User: The target is UDP-3-O-[3-hydroxymyristoyl] glucosamine N-acyltransferase non-repeat region domain-containing protein, from a Thermoproteota archaeon.

Target sequence, possibly a single domain: MTFTNDMYPRAVSDSWEICKTLVKKGASIGANATIICNTTLGEYCMIGSGAVVTRDVPAHGLVVGNPARLVGYVCKCGQPLKDEISRDDKSIKMQCSKCNNETVISIKK

Starting nanobody, numbered sequentially: EVQLVESGGGLVQAGGSLRLSCVASGITDSDGLYAWYRQPPGNERDWVATIFRDVTDYADSVKGRFTVSRDNAKNTLYLQMNSLEPEDTATYYCWDEFKKIWGQGTLVTVSS

A model of the two together, with the target as the first chain:
Amino acid sequence: MTFTNDMYPRAVSDSWEICKTLVKKGASIGANATIICNTTLGEYCMIGSGAVVTRDVPAHGLVVGNPARLVGYVCKCGQPLKDEISRDDKSIKMQCSKCNNETVISIKK
Amino acid sequence: EVQLVESGGGLVQAGGSLRLSCVASGITDSDGLYAWYRQPPGNERDWVATIFRDVTDYADSVKGRFTVSRDNAKNTLYLQMNSLEPEDTATYYCWDEFKKIWGQGTLVTVSS
């Protein structure tokens, strides 16, 4: 048995683990998503329903599809981030239009 | 307040087609993350399809038969269902994943 078809929290805690996936604080996993082992789900990322995650997801990243691809970023409140405030060579600062929180997105791995 | 209203369900013969609509009323965002789910009688709600912008994805059981699409001018999400089978009988729901809002559902019955 592998992670590929299991809901993440239940499968990771059971006796059938053969590799590890790290789920960080506030990560949101949509129904019927598949998480391939040896990946990290970054803080407050959002995995769309039905997505198949095959690589690490950055903090606040929104990924959808099979294979999942990064299509945007989300606030810790769960709303999509659209408004870029500033950018440098390491990060993007974005503002949530709903709650006005600022989120710093790392763009260096 | 945003509400989702599904329509287009009904009775159809196996092999037939239906097109479901989900209209968002109220203030909506063209960059919404939407999905279709279905609940067969007496069973749990199952994921069917997801759409975000031009990215779509489908459950294996419907891939090749169902197509999700969106008309942003009308704030309407569609599910085109072709080659329907009795196992497709269910109440179909649209889901706004960002806002965590379900529609009321529309019943599809596929007779043999």
């Amino acid at each position: 048995m592998t992670f590929t078809n299991d809901m993440y929290p239940r499968a990771v805690s059971d006796s059938w683990e053969i590799c590890k996936t790290l789920v960080k604080k506030g990560a949101s996993i949509g129904a019927n998503a598949t998480i391939i082992c040896n990946t990290t789900l970054g803080e407050y990322c959002m995995i769309g329903s039905g997505a198949v995650v095959t690589r690490d997801v950055p903090a606040h990243g929104l990924v959808v599809g099979n294979p999942a691809r990064l299509v945007g970023y989300v606030c810790k409140c769960g709303q999509p981030l659209k408004d870029e405030i500033s950018r440098d060579d390491k990060s993007i600062k974005m503002q949530c239009s709903k709650c006005n929180n600022e989120t710093v997105i790392s763009i260096k791995k | 307040e945003v509400q989702l209203v599904e329509s287009g369900g009904g009775l159809v013969q196996a092999g037939g087609s239906l097109r479901l609509s989900c209209v968002a009323s109220g203030i909506t965002d063209s960059d919404g993350l939407y999905a279709w789910y279905r609940q067969p009688p007496g069973n749990e709600r199952d994921w069917v399809a997801t759409i975000f912008r031009d990215v779509t994805d489908y459950a294996d059981s419907v891939k090749g038969r169902f197509t999700v699409s969106r008309d942003n001018a009308k704030n309407t999400l569609y599910l085109q269902m072709n080659s329907l089978e009795p196992e497709d009988t269910a109440t179909y729901y649209c889901w706004d994943e960002f806002k965590k809002i379900w529609g009321q559902g529309t019943l599809v019955t596929v007779s043999s």

Expert: Every structure and binding verdict here comes from computation, not experiment.

User: The first candidate changes the nanobody by p.Asp29Thr in CDR1, p.Thr50Arg and p.Phe52Ile in CDR2, and p.Phe98Tyr in CDR3. How does it compare?

Expert: It ranks far lower, with no reliable pose. In the starting nanobody, our template, Asp29 forms a salt bridge with target Lys82, Thr50 hydrogen-bonds to the backbone of target Ser49, and Phe52 and Phe98 rest on a hydrophobic patch around target Leu62. All are disturbed together, so none can be singled out.

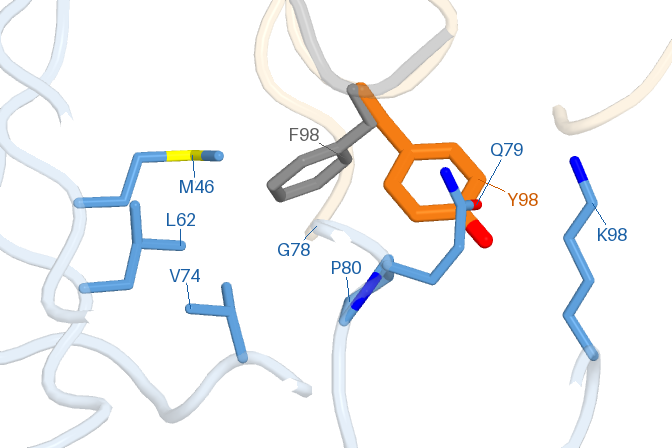
p.Phe98Tyr laid onto the template's pose near target Met46, Leu62 and Pro80, with the old side chain gray, the new one orange and target residues blue. Each close-up shows one of several predicted models, with close polar atoms joined by dashes; the discussion ignores those that don't recur across predictions.

User: What about p.Thr50Ser with p.Phe98Trp?

Expert: This is expected to be a much weaker binder, and its placement is uncertain. Serine keeps threonine's hydroxyl but lacks its methyl, while tryptophan enlarges a ring that sits against target Met46, Leu62 and Pro80. Either could spoil the fit.

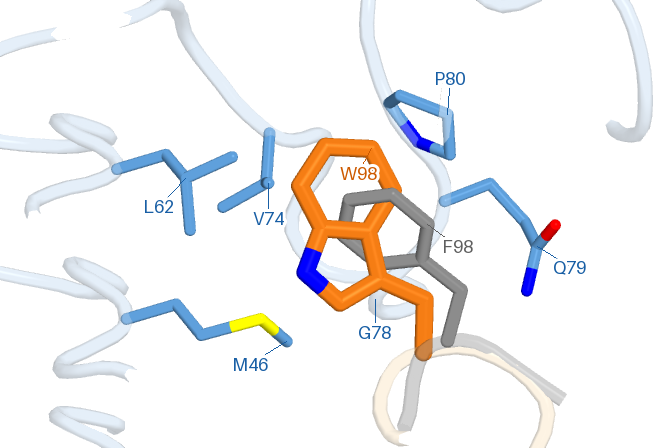
p.Phe98Trp laid onto the template's pose, with target Met46, Leu62 and Pro80.

User: And p.Arg53Phe in CDR2 with p.Glu97Val in CDR3?

Expert: The pair ranks far lower and yields no dependable complex. In the template, Arg53 grazes target Val71, and Glu97 hydrogen-bonds to target Ser49, including its backbone. Valine's side chain cannot form such bonds, but the two effects are not separable.

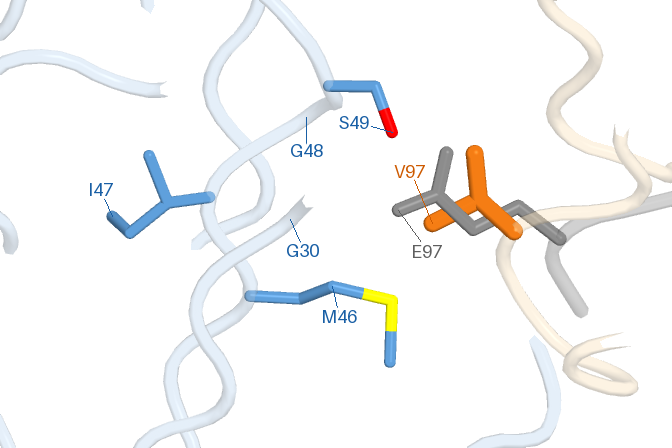
p.Glu97Val beside target Met46, Gly48 and Ser49.

User: How do p.Asp29Arg, p.Phe52Tyr, p.Asp54Ile and p.Val55Thr fare together?

Expert: A much weaker binder is expected. Arg29 puts a positive charge beside target Lys82, where there was a salt bridge, and in CDR2 the polar Thr55 only brushes target Val64, which valine packed against. Both are plausible costs. Tyr52 keeps the contacts with target Leu62 and Val71, and position 54 has no consistent partner either way.

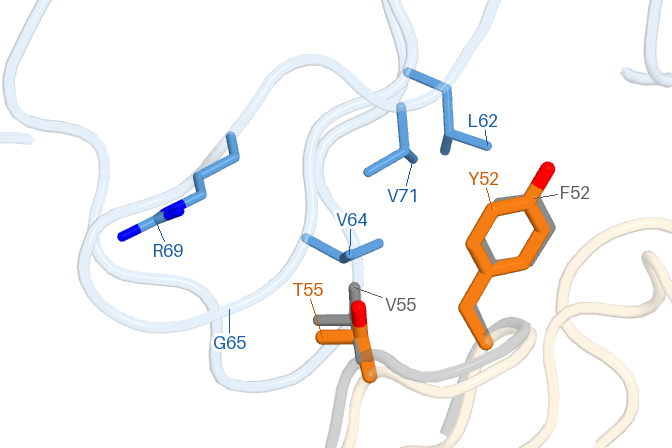
p.Phe52Tyr and p.Val55Thr, with target Leu62, Val64 and Val71.

User: What does p.Leu33Trp in CDR1 do alone?

Expert: It ranks far below the template, without a trustworthy pose. Leu33 lightly touches target Met46, Leu62 and Val64. That could look like a gap to fill, but tryptophan's double ring is probably too bulky for it.

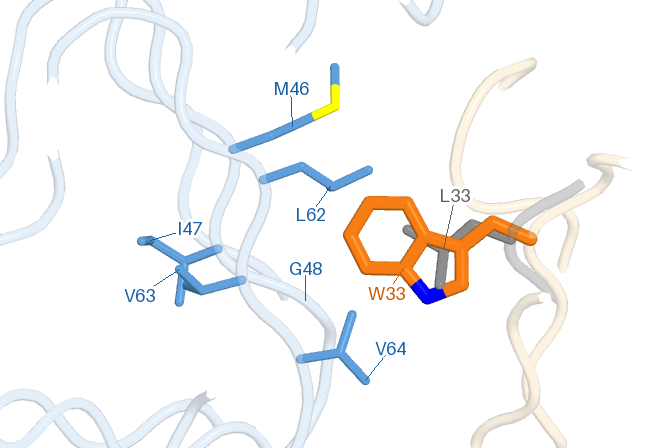
p.Leu33Trp facing target Met46, Leu62 and Val64.

User: What about p.Glu97Thr with p.Lys99Asn, both in CDR3?

Expert: This candidate is expected to be a stronger binder and becomes the template. Thr97 gives up glutamate's hydrogen bonds to target Ser49 and just reaches target Met46. Asn99 grazes target Gln79, where lysine had no steady partner. These contacts do not explain the gain, though they show that the Glu97 bonds are dispensable in this combination.

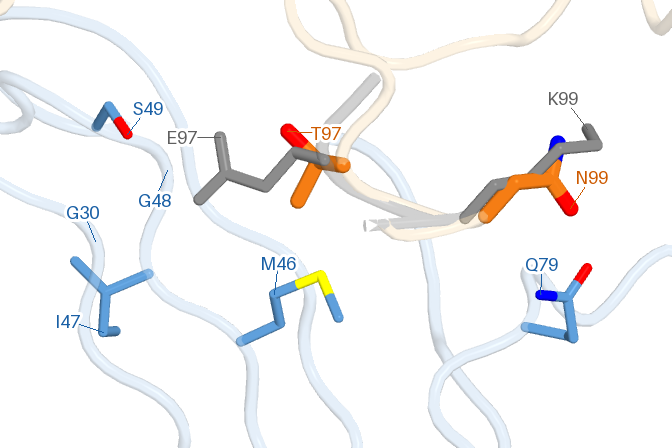
p.Glu97Thr and p.Lys99Asn, with target Met46, Ser49 and Gln79.

User: How about p.Leu33Gly, p.Asp57Ser, p.Thr97Asn and p.Lys100Thr?

Expert: They rank much lower, and the pose is unresolved. Glycine removes the side chain that met the hydrophobic patch and may loosen CDR1. The template's Asp57, in CDR2, lies against target Gly65, Thr97 skims target Met46, and Lys100 in CDR3 has no regular contact. The loss cannot be apportioned.

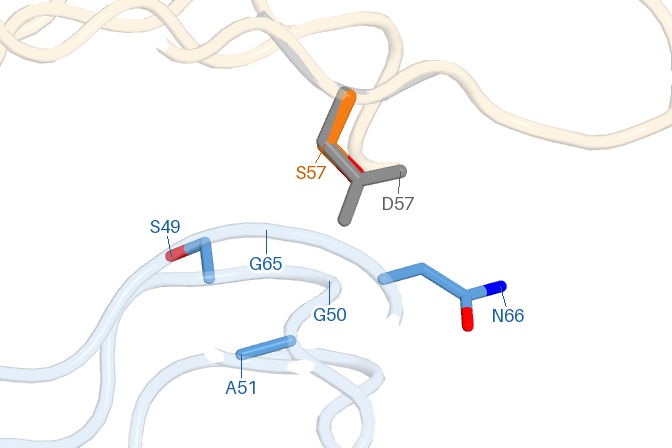
p.Asp57Ser laid onto the template's pose, near target Ser49, Gly65 and Asn66.

User: What happens with p.Phe98Leu alone?

Expert: It is expected to be a far weaker binder, with no credible placement. Phe98 packs against target Met46, Leu62 and Pro80 while its backbone hydrogen-bonds to target Gln79. Leucine is also hydrophobic, so the ring's size and flat shape seem to matter.

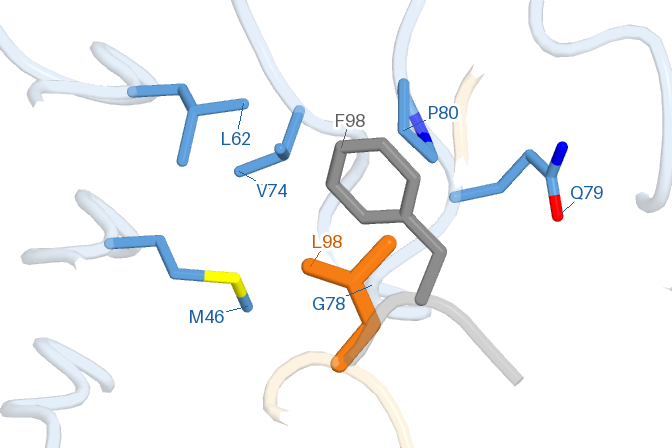
p.Phe98Leu among target Met46, Leu62 and Pro80.

User: And p.Phe98Thr?

Expert: It ranks far lower. Thr98 only skims target Gly78, Gln79 and Pro80, losing the ring's packing and the backbone bond. The nanobody's Arg53 also loses a hydrogen bond to the backbone of target Val71. Other residues gain contacts, such as binder Phe52 with target Pro80, but apparently cannot compensate.

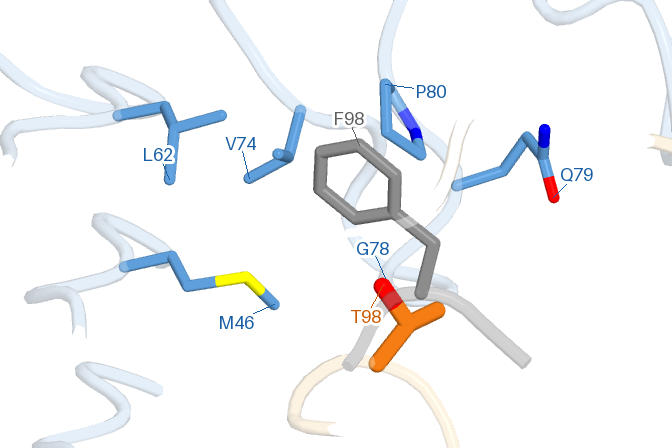
p.Phe98Thr with target Gly78, Gln79 and Pro80.

User: How does p.Leu33Phe compare?

Expert: It is expected to be a weaker binder, though the drop is smaller than tryptophan's. Phe33 packs against target Met46, Gly48, Leu62 and Val64, a closer engagement than leucine's, and binder Asn99 gains a hydrogen bond to target Gln79. Added contacts do not account for a loss, but the ring may be crowding the site.

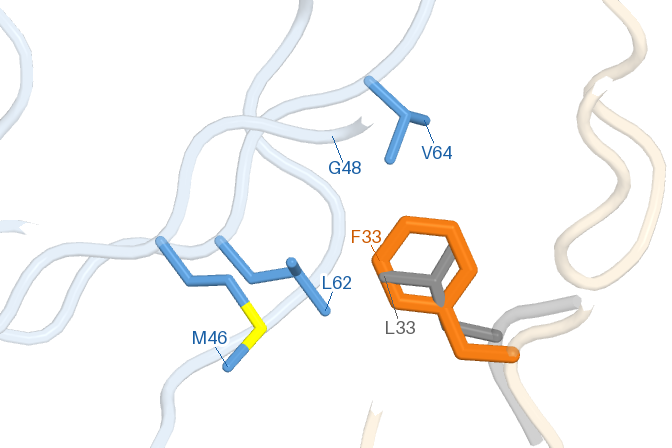
p.Leu33Phe with target Met46, Gly48, Leu62 and Val64.

User: What about p.Phe52Trp?

Expert: The candidate ranks far lower and has no convincing pose. Phe52 lies on target Leu62 and Val71. Tryptophan remains aromatic, but its wider ring system may not fit there.

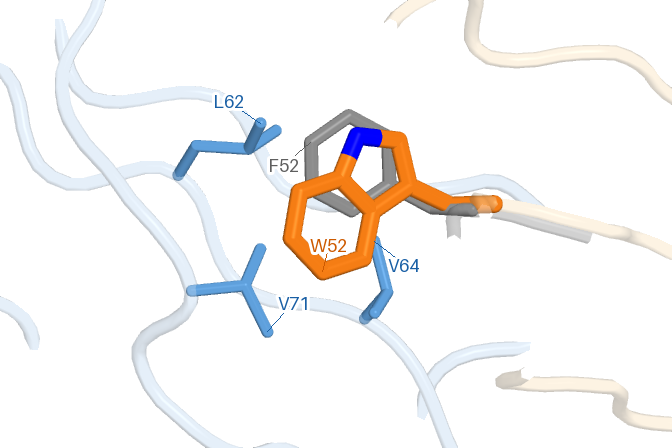
p.Phe52Trp beside target Leu62, Val64 and Val71.

User: And p.Asp29Ser together with p.Phe98Leu?

Expert: Expect a much weaker binder, with no dependable pose. Serine cannot form the salt bridge to target Lys82, and leucine removes the ring at 98. Since p.Phe98Leu has a similar effect alone, this says little about position 29.

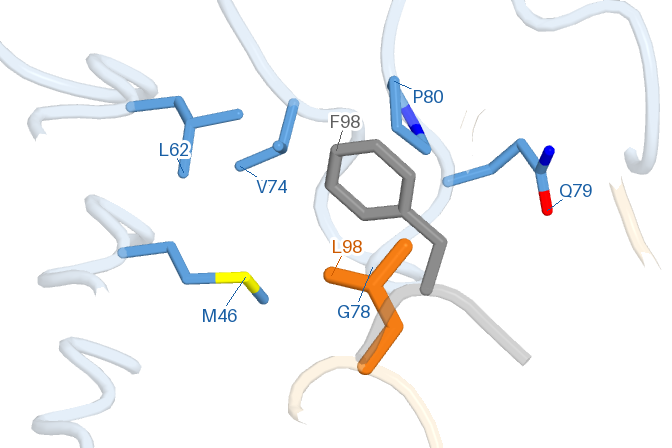
p.Phe98Leu with target Met46, Leu62, Gln79 and Pro80.

User: How do p.Ser30Glu in CDR1, p.Phe52Tyr, p.Val55Ile and p.Asp57Thr do together?

Expert: They rank higher, and all are carried into the new template. Thr57 still lies against target Gly65 and adds a hydrogen bond to the backbone of target Ser49. Tyr52 extends its packing from target Leu62 and Val71 to Val64, while Ile55 keeps valine's contacts with target Val64 and Arg69. Position 30 has no steady partner, and binder Arg53 loses its bond to target Val71. The new bond and broader packing plausibly help, but no replacement is isolated, and Tyr52 also appeared in a much lower-ranked candidate.

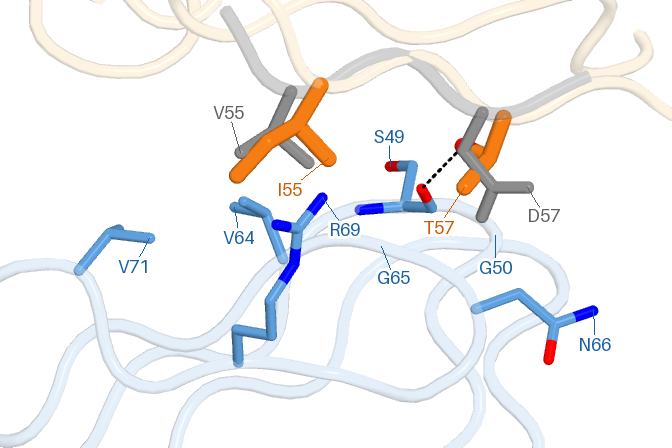
p.Asp57Thr and p.Val55Ile, with target Ser49, Val64, Gly65 and Arg69.

User: What does p.Glu30Asp do?

Expert: It ranks about level, so the template keeps Glu30. Neither acid makes a lasting contact with the target, which fits a shorter side chain making little difference.

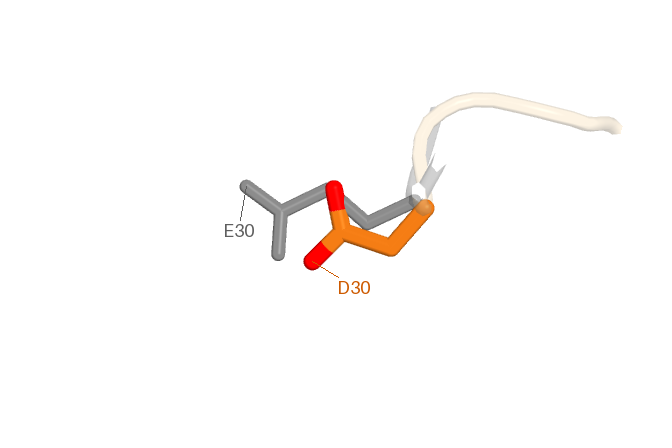
p.Glu30Asp, with no target residue close enough to draw.

User: And p.Asp29Asn?

Expert: This is expected to be a stronger binder, and it takes over as the template. Asn29 gives up the salt bridge with target Lys82, instead hydrogen-bonding to target Gln79 and packing against Pro80. A neutral amide can both donate and accept hydrogen bonds, and this snug contact may be worth more than a charge pair with a flexible lysine.

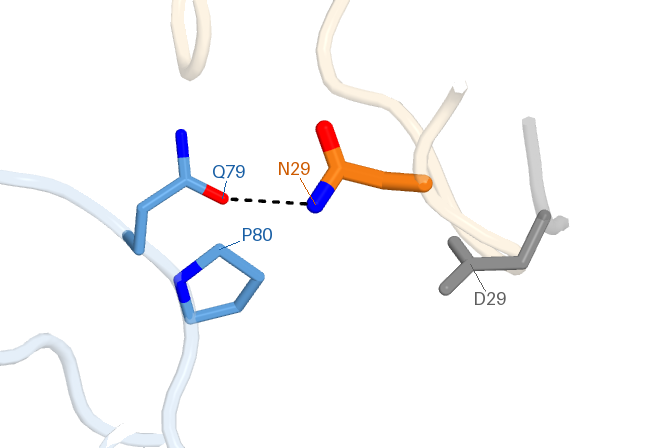
p.Asp29Asn, with the old binder laid onto the new pose beside target Gln79 and Pro80.

User: What about p.Tyr52Val?

Expert: It ranks far lower. Val52 keeps target Val64 but no longer packs against Leu62 or Val71. The nanobody's Asn29 and Asn99 both lose hydrogen bonds to target Gln79, and its Leu33 loses packing on target Val64, despite some new CDR2 contacts. The ring therefore seems to help seat the other loops.

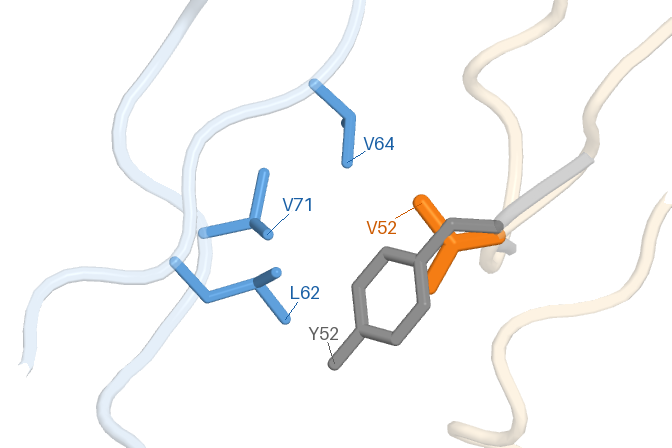
p.Tyr52Val with target Leu62, Val64 and Val71.

User: How do p.Asn29Asp, p.Glu30Ser, p.Leu33Val and p.Tyr52Phe fare?

Expert: The combination is expected to be a much weaker binder. Asp29 trades target Gln79 and Pro80 for the Lys82 salt bridge, reversing a favorable replacement, and Ser30 loses a faint touch on that lysine. The shorter Val33 only brushes target Leu62 and Val64, Phe52 loses its packing on Leu62, and binder Asn99 loses its bond to target Gln79. Several of these may contribute.

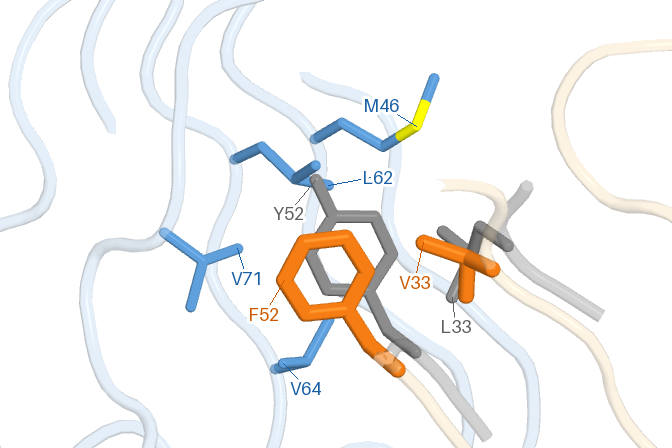
p.Tyr52Phe and p.Leu33Val, with target Met46, Leu62, Val64 and Val71.

User: Which design is best overall?

Expert: The standing template, carrying p.Asp29Asn, p.Ser30Glu, p.Phe52Tyr, p.Val55Ile, p.Asp57Thr, p.Glu97Thr and p.Lys99Asn. It ranks far above the start, and its interface is predicted with confidence.

Its sequence is: EVQLVESGGGLVQAGGSLRLSCVASGITNEDGLYAWYRQPPGNERDWVATIYRDITTYADSVKGRFTVSRDNAKNTLYLQMNSLEPEDTATYYCWDTFNKIWGQGTLVTVSS

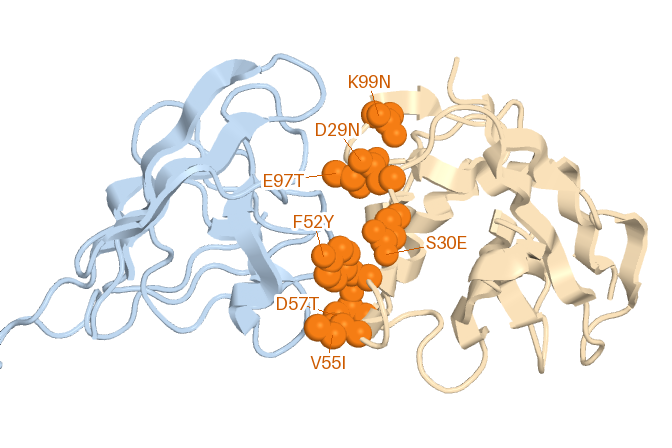
The whole final complex, with the target pale blue, the nanobody pale orange and side chains that differ from the start as orange spheres.

User: What does this target want from a binder?

Expert: The predictions favor well-fitted hydrophobic side chains over the target's strand residues Leu62, Val64 and Val71 and nearby loop residues Met46 and Pro80. On the nanobody, that means phenylalanine at 98, a single aromatic ring at 52, leucine at 33 and a branched hydrophobic residue at 55.

Around that patch they favor neutral hydrogen bonding. Binder Asn29, Asn99 and the backbone of Phe98 engage target Gln79, while binder Thr50 and Thr57 bond to the backbone of target Ser49. Framework Tyr37 also bonds to that serine, and framework Trp47 packs against target Asn32, Ser49 and Gly50, though neither framework residue is varied here. Thr97 is favored together with Asn99, and position 30 accepts either acid.

The predictions argue against losing the ring at 52 or 98, tryptophan at 52, and aromatic bulk at 33. Shrinking residue 33, enlarging residue 98 and placing a positive charge near target Lys82 also look unfavorable, although each appears only alongside other replacements.